The target was a bacterial polymerase beta nucleotidyltransferase domain-containing protein.

Target sequence: MLQLREQDRHTLQATLARFPEVRRAWVFGSRAAGRARRASDIDLAIEAPALAPARWHDLIEALEQAPVIYRLDVIHLDTLDDPVLKQAILHNRTPL

Starting nanobody, numbered sequentially rather than by an antibody scheme: EVQLVESGGGLVQAGGSLRLSCVASGIDFDAEKMAWYRQPPGNERDWVATIVDEIGYYADSVKGRFTVSRDNAKNTLYLQMNSLEPEDTATYYCWDSENYIWGQGTLVTVSS

This is the structural model for those sequences.
Amino acid sequence: MLQLREQDRHTLQATLARFPEVRRAWVFGSRAAGRARRASDIDLAIEAPALAPARWHDLIEALEQAPVIYRLDVIHLDTLDDPVLKQAILHNRTPL
Amino acid sequence: EVQLVESGGGLVQAGGSLRLSCVASGIDFDAEKMAWYRQPPGNERDWVATIVDEIGYYADSVKGRFTVSRDNAKNTLYLQMNSLEPEDTATYYCWDSENYIWGQGTLVTVSS
Repeated sequence: MLQLREQDRHTLQATLARFPEVRRAWVFGSRAAGRARRASDIDLAIEAPALAPARWHDLIEALEQAPVIYRLDVIHLDTLDDPVLKQAILHNRTPL
Repeated sequence: EVQLVESGGGLVQAGGSLRLSCVASGIDFDAEKMAWYRQPPGNERDWVATIVDEIGYYADSVKGRFTVSRDNAKNTLYLQMNSLEPEDTATYYCWDSENYIWGQGTLVTVSS
């Protein structure tokens, strides 16, 4: 179950909607598992196989400017070169 | 093969309205993220609006004037454009994020 305020979910979706390269966004970590604490970061995995590195920087900048009070840990799922983290995300993720 | 075909463009006076259509053929029209982009003459392609499921998201320049919607029974995405301004003049493109395809575009010209 996704533990995220609807306001924050909407803000993140609106930000990502500006980027056609993004197919889907996933929440993982404690918020996806229902174990989030009040101050927990929002862990996002972005599925965007055609997203160029320059556009990734633009996406990260846009997310940093979004009015969400929690810290965002954002990864590019398609280029992730950490098999342990990738396994953990695949096991415990929820659509944003 | 998935194809997107835009229509409904034309010449309209400032303050007028147009409704653009994007008809999808192929698979997977339901539920996914689709978007409208526009390319003004001599400029890069700019984001206009995105629909995720049934919820629309808009560029600041079109908020309150444009509405994105879709009819899954007709495999059609719509862009209702109201209060058109000369700055809205562009070729409008439909985009499907799942299949990574663009339509061929439909030209909208807004005259003063």

Nothing here was measured experimentally; all structures and binding effects are computational predictions.

The first candidate carried V52I, E98D and Y100K. Val52 in CDR2 grazed the target's Gln13. In CDR3, the backbone of Glu98 hydrogen-bonded to target Arg23, while Tyr100 bonded to the backbone of target Glu21 and lay against Glu21, Arg23, Pro49 and Ala50. The set likely disfavored complex formation, and strongly, so the starting design remained the incumbent. No reliable pose emerged. Putting a positive lysine in place of a ring beside Arg23 may have hurt, but the three substitutions could not be separated.

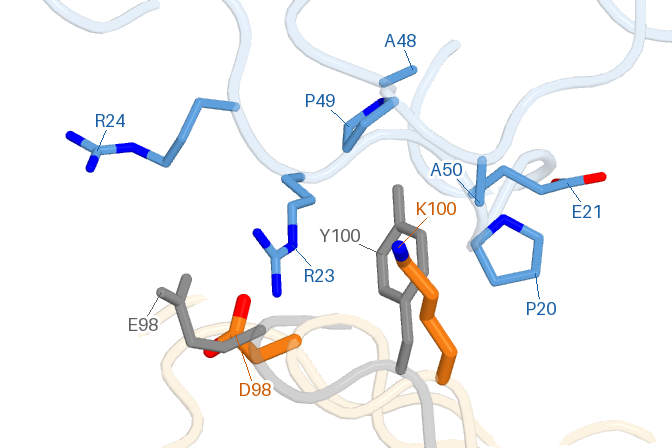
Y100K and E98D near target Glu21, Arg23 and Pro49, with old side chains gray, new ones orange and target residues blue. Dashes in these pictures mark polar contacts in a single prediction; a bond that most other predictions lack is treated as absent in the text.

Next came I55V, Y57V and S97R. In CDR2, Ile55 brushed the target's His10, and Tyr57 covered His10, Gln13, Ala14 and Ala17 on the same helix. Ser97 in CDR3 hydrogen-bonded to the backbone of target Pro20. These substitutions likely made the nanobody a much looser binder than the incumbent. The complex could not be modelled with confidence. Valine probably covered too little of the helix, and Arg97 would have brought positive charge toward the target's arginines.

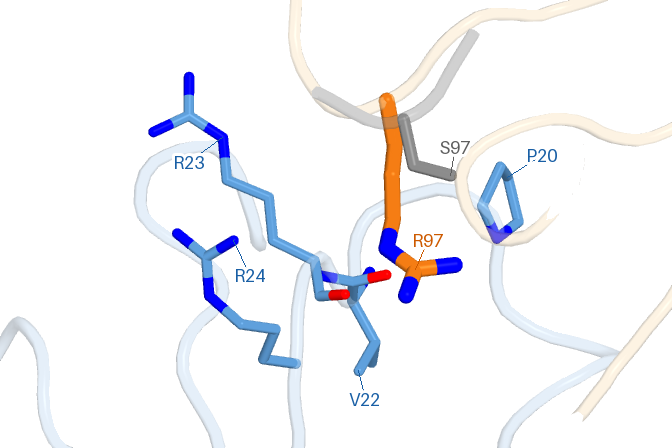
S97R laid onto the earlier pose, near target Pro20, Val22, Arg23 and Arg24.

The third candidate combined E32D, K33R and Y100Q. In CDR1, Glu32 formed a salt bridge with target Arg24, and Lys33 bonded to the backbone of target Leu16, Phe19 and Val22. Tyr100 still lay by Glu21 and Arg23. Against the target, this form was predicted to perform better, and it became the incumbent.

Asp32 had no stable partner, but the binder's Glu98 now packed against Arg24, and Tyr57 reached target Arg9. Arg33 hydrogen-bonded to Gln13 and the Val22 backbone. Gln100 bonded to the Pro20 backbone while staying against Glu21 and Arg23. Arginine's reach and glutamine's neutral amide plausibly suited this exposed backbone, though neither was tested alone.

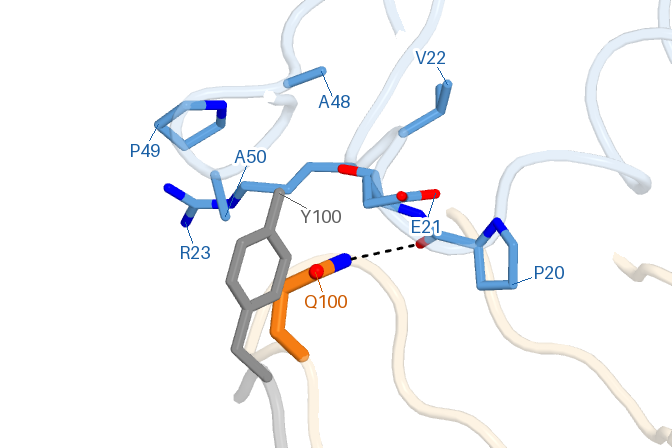
Y100Q beside target Pro20, Glu21 and Arg23.

S97Q and E98R then altered CDR3. In the new incumbent, Ser97 rested on target Arg23 and bonded to its backbone, while Glu98 made a backbone hydrogen bond to Arg23 and a salt bridge to Arg24. The predicted effect on binding was a large reduction, and no dependable pose was found. Reversing the charge at 98 probably turned attraction to Arg24 into repulsion, although the longer Gln97 may also have contributed.

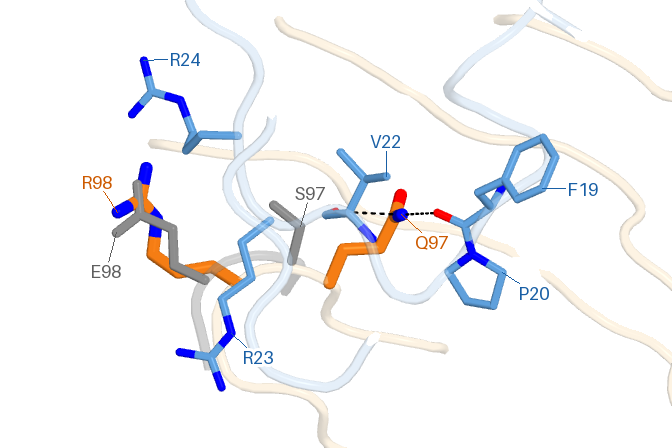
S97Q and E98R near target Pro20, Arg23 and Arg24.

Another candidate brought in D32R, I55S and Y57W. Asp32 had no lasting contact, and Ile55 only skimmed target Arg9. Tyr57 hydrogen-bonded to Arg9 and packed against Arg9, His10 and Gln13. Together, the substitutions likely worked heavily against complex formation.

Arg32 just reached the target's Pro95 and Leu96, Ser55 held nothing, and Trp57 kept His10 and Gln13 but lost Arg9. The binder's Trp47 and Thr50 gained bonds to the backbone of target Ala17, while Ser97 lost its bond to Arg23. The larger ring may have seated CDR2 differently at the expense of CDR3.

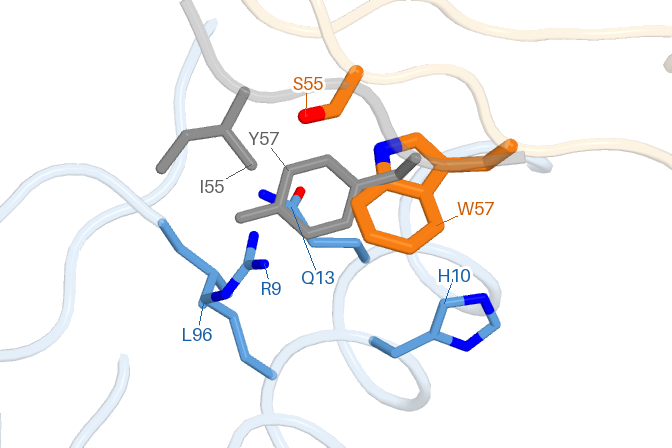
Y57W and I55S near target Arg9, His10 and Gln13.

R33G and Y57E came next, replacing the arginine that bonded to target Gln13 and Val22 and the tyrosine that lay along Arg9, His10 and Gln13. Relative to the incumbent, the result was likely a far looser binder. It had no credible pose. Glycine has no side chain to donate hydrogen bonds, and glutamate offers no flat face to a helix, so two supports may have gone at once.

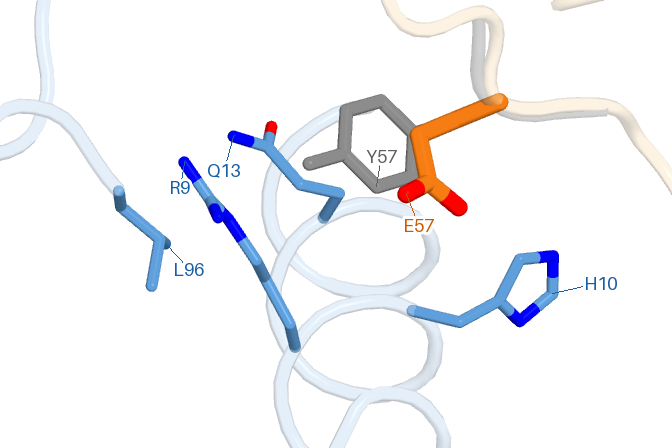
Y57E laid onto the earlier pose, near target Arg9, His10 and Gln13.

The same two residues, Arg33 with its bonds to Gln13 and Val22 and Tyr57 on the helix, were then changed by R33Y and Y57H. This form was predicted to perform much worse than the incumbent. The pose moved, leaving Tyr33 without a steady partner and His57 against target His10 and Ala14. The binder's Trp47, Thr50 and Val52 found new packing, but Ser97 no longer packed on Arg23. The extra packing apparently did not make up for the lost hydrogen bonds.

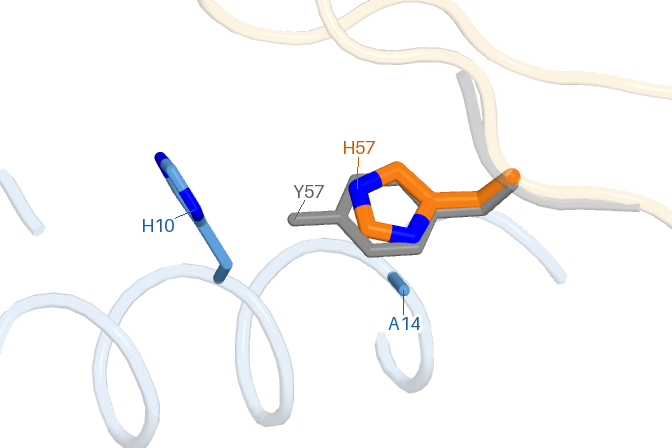
Y57H near target His10 and Ala14, with the old binder laid onto the new pose.

Y57L and E98R changed the ring beside target Arg9, His10 and Gln13 and the acid paired with Arg24. The computed effect on binding was a steep reduction, with no trustworthy pose. This was the second such result with Arg98, consistent with repulsion from Arg24. Leucine might also have been a poor stand-in for a flat ring.

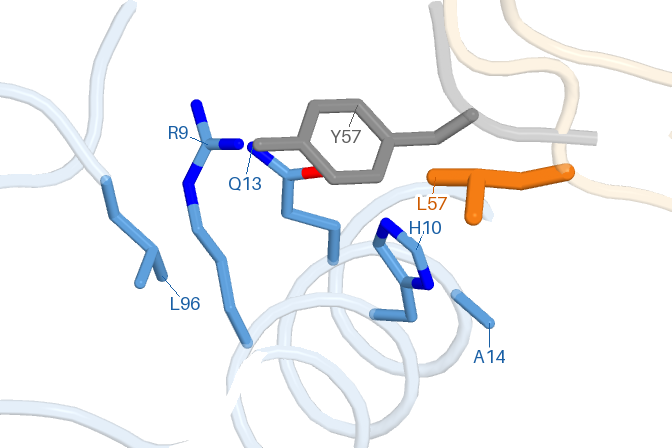
Y57L near target Arg9, His10, Gln13 and Ala14.

The ninth candidate made two CDR2 substitutions, D53G and I55L. Asp53 had only fleeting contact with target Pro95, as did Ile55 with Arg9. The pair likely favored complex formation, and this candidate became the incumbent. Neither new residue touched the target consistently, and Tyr57 lost its hydrogen bond to Arg9, so the contacts did not explain the gain. Glycine may have eased the loop's turn, but that is conjecture.

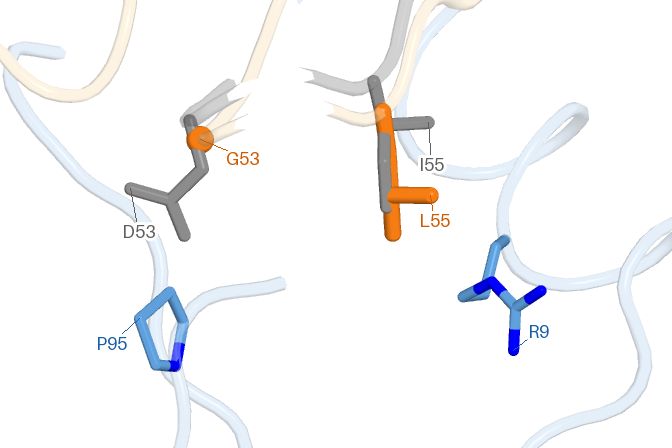
I55L and D53G near target Arg9 and Pro95.

R33K and Y57F followed. Arg33 still bonded to target Gln13 and the Val22 backbone, and Tyr57 packed against Arg9, His10 and Gln13. The substitutions likely left the nanobody binding far more loosely than the incumbent.

In a shifted pose, Lys33 bonded to the backbone of Leu16 and Val22, and Phe57 covered His10, Gln13, Ala14 and Ala17. The binder's Trp47 and Thr50 gained bonds to Ala17, while Tyr37 lost its bond there and Tyr58 lost one to His10. This resembled the starting arrangement, which also had Lys33, hinting that arginine helped hold a more favorable position.

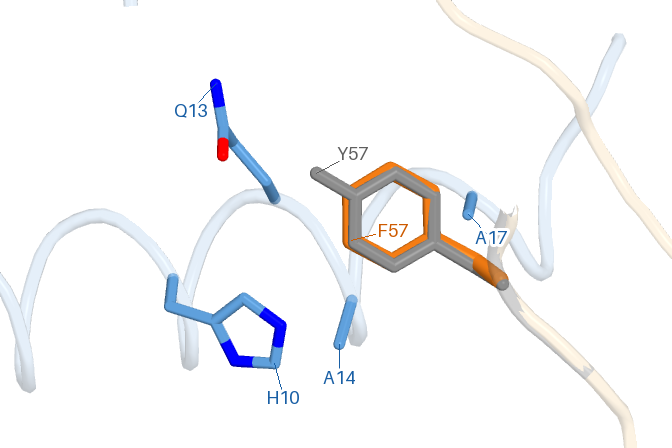
Y57F near target His10, Gln13, Ala14 and Ala17, with the old binder laid onto the new pose.

Y57F was then paired with S97Y. Tyr57 lay against target Arg9, His10 and Gln13, and Ser97 touched Arg23 and bonded to its backbone. This form was predicted to outperform the incumbent and replaced it.

Phe57 packed against His10, Gln13 and Ala14. Tyr97 lay on Ala17 and Pro20 and hydrogen-bonded to the Ala17 backbone, which the binder's Tyr37 no longer did. Arg33 traded Gln13 for the Arg23 backbone, while Trp47 moved from Ala14 to Arg18 and Thr50 packed on Ala17. Tyrosine plausibly suited 97 because its ring could cover nonpolar surface while its hydroxyl reached backbone. Since Phe57 had now appeared in both a loss and a gain, its own contribution remained uncertain.

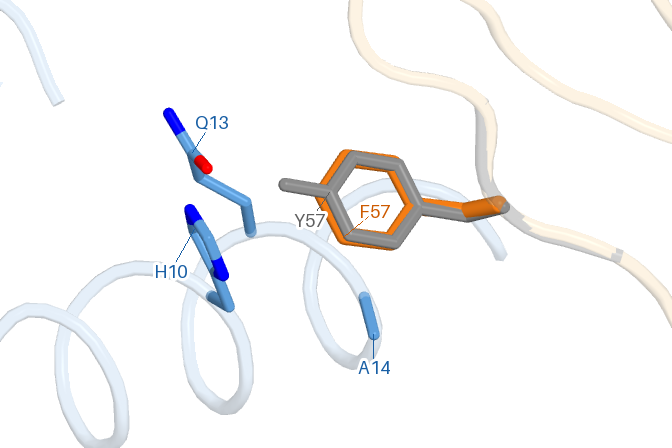
Y57F near target His10, Gln13 and Ala14, with the old binder laid onto the new pose.

The next candidate carried E98W and Q100R. Glu98 held the salt bridge to target Arg24, and Gln100 bonded to the Pro20 backbone and packed against Glu21 and Arg23. The predicted effect on binding was a reduction.

Trp98 kept the backbone bond to Arg23 and packed against it, while the binder's Asp30 and Asp32 took up salt bridges with Arg24. Arg100 bonded to the Glu21 backbone but lost the glutamine's packing, and Tyr97 stopped packing on Ala17. The CDR1 acids may have cushioned the loss of Glu98 without making up for the poorer CDR3 fit.

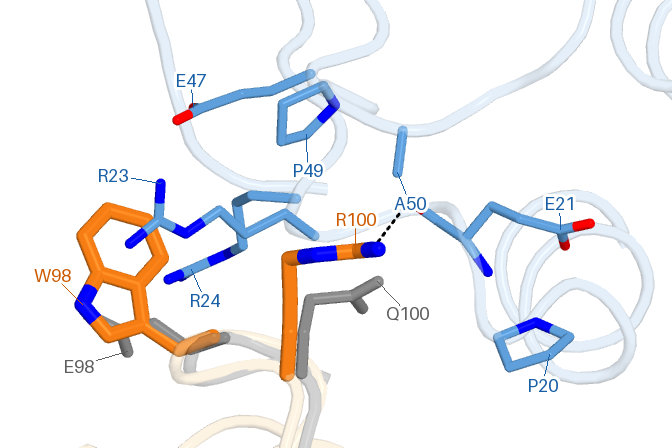
E98W and Q100R near target Pro20, Glu21, Arg23 and Arg24.

L55H and Y97W changed Leu55, which by now rested on target His10, and Tyr97, which sat on Ala17 and Pro20. They likely disfavored complex formation by a wide margin, and no convincing pose was obtained. Tryptophan is bulkier than tyrosine and lacks its hydroxyl, so it may not have fitted, though the more polar His55 could share the blame.

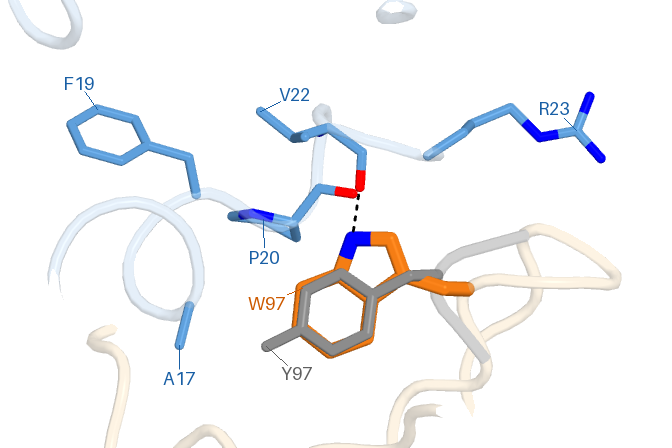
Y97W near target Ala17, Pro20 and Arg23.

Y97S and Q100E replaced the ring on target Ala17 and Pro20 and the amide bonded to the Pro20 backbone. The result was likely a much looser binder than the incumbent, and its pose was unresolved. Serine had served in earlier designs but could not supply tyrosine's packing. Glutamate could not donate glutamine's hydrogen bond and would have sat near the target's acidic Glu21.

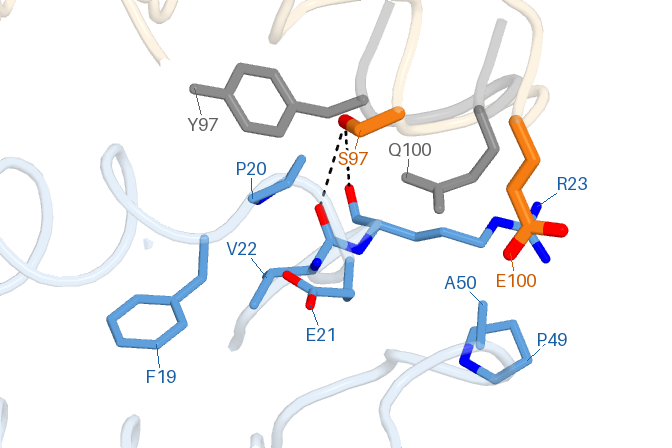
Y97S and Q100E near target Pro20, Glu21 and Arg23.

R33K was then tried with Y97R. Arg33 bonded to the backbone of target Val22 and Arg23, and Tyr97 both packed on and bonded to Ala17. This form was predicted to perform far worse than the incumbent, and no reliable complex formed in the model. Lysine offers fewer hydrogen-bonding options than arginine, and Arg97 probably crowded positive charge near the target's Arg23 and Arg24.

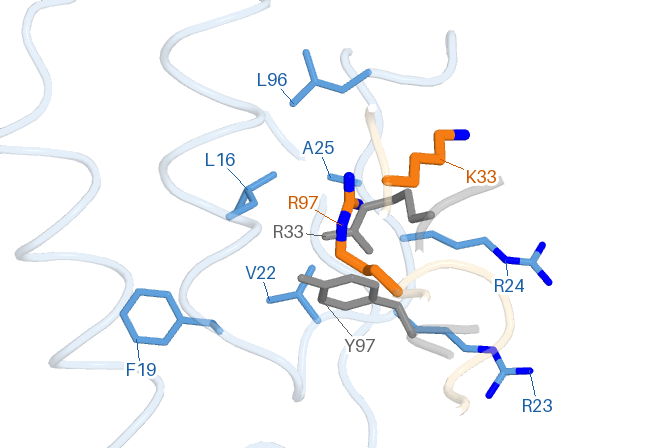
Y97R and R33K near target Val22, Arg23 and Arg24.

R33N with Y97R altered the same partners of the target's Val22–Arg23 backbone and Ala17–Pro20 surface. The computed effect on binding was again a large reduction, without a dependable pose. Asparagine may have been too short to reach the backbone. Every candidate with Arg97 had fared badly, though always alongside other substitutions.

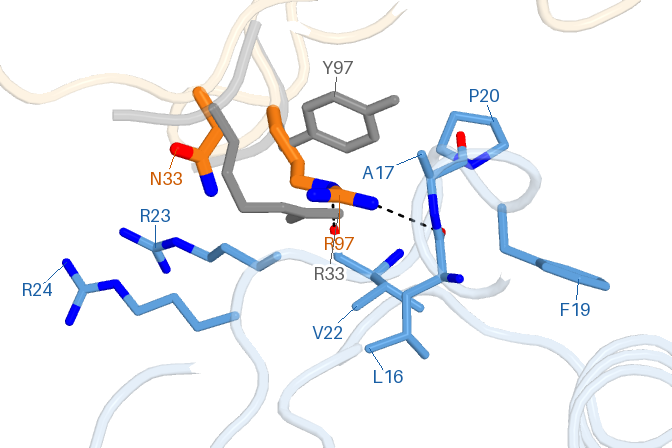
Y97R and R33N near target Ala17, Pro20, Val22 and Arg23.

T50Y and Q100E changed Thr50 in CDR2, which packed on target Ala17, and Gln100, which bonded to Pro20 beside Glu21. The pair likely disfavored complex formation strongly, leaving the incumbent in place. No pose could be assigned with confidence. A large ring at 50 may have crowded the helix, and Glu100 again risked repulsion from Glu21.

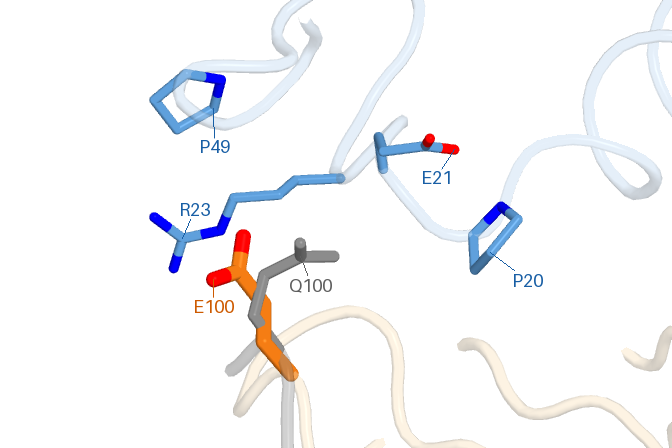
Q100E near target Pro20, Glu21 and Arg23.

The best design overall was the eleventh candidate, carrying E32D, K33R, D53G, I55L, Y57F, S97Y and Y100Q. It had a confidently modelled interface and was predicted to bind far better than the starting nanobody.

Its sequence: EVQLVESGGGLVQAGGSLRLSCVASGIDFDADRMAWYRQPPGNERDWVATIVGELGFYADSVKGRFTVSRDNAKNTLYLQMNSLEPEDTATYYCWDYENQIWGQGTLVTVSS

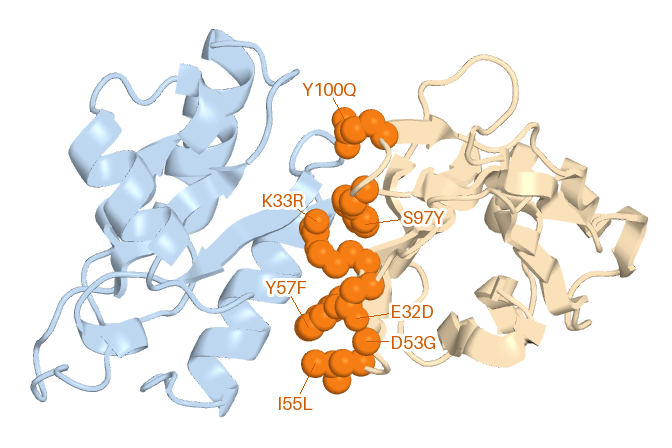
The final complex, with the target pale blue, the binder pale orange and side chains that differ from the start as orange spheres.

The predictions favored a binder that covered the target's helix from His10 to Arg18 and hydrogen-bonded to the backbone from Pro20 to Arg23. On the helix, that meant Leu55 against His10, a six-membered aromatic ring at 57 over His10, Gln13 and Ala14, a small Thr50 on Ala17, and framework Trp47 on Ala17 and Arg18. Around target Pro20, the binder's Tyr37, Trp95 and Tyr97 supplied aromatic packing, with Trp95 and Tyr97 also bonding to backbone. The favored polar partners were a long hydrogen-bond donor, arginine, at 33, an acid at 98 facing Arg24, and neutral glutamine at 100.

The predictions argued against positive charge at 97 or 98, a charge of either sign at 100, replacing Arg33, non-aromatic residues at 57, and extra bulk at 50 or beyond tyrosine at 97. Because every candidate changed several residues together, these preferences were inferred from combinations and remain tentative for any single position.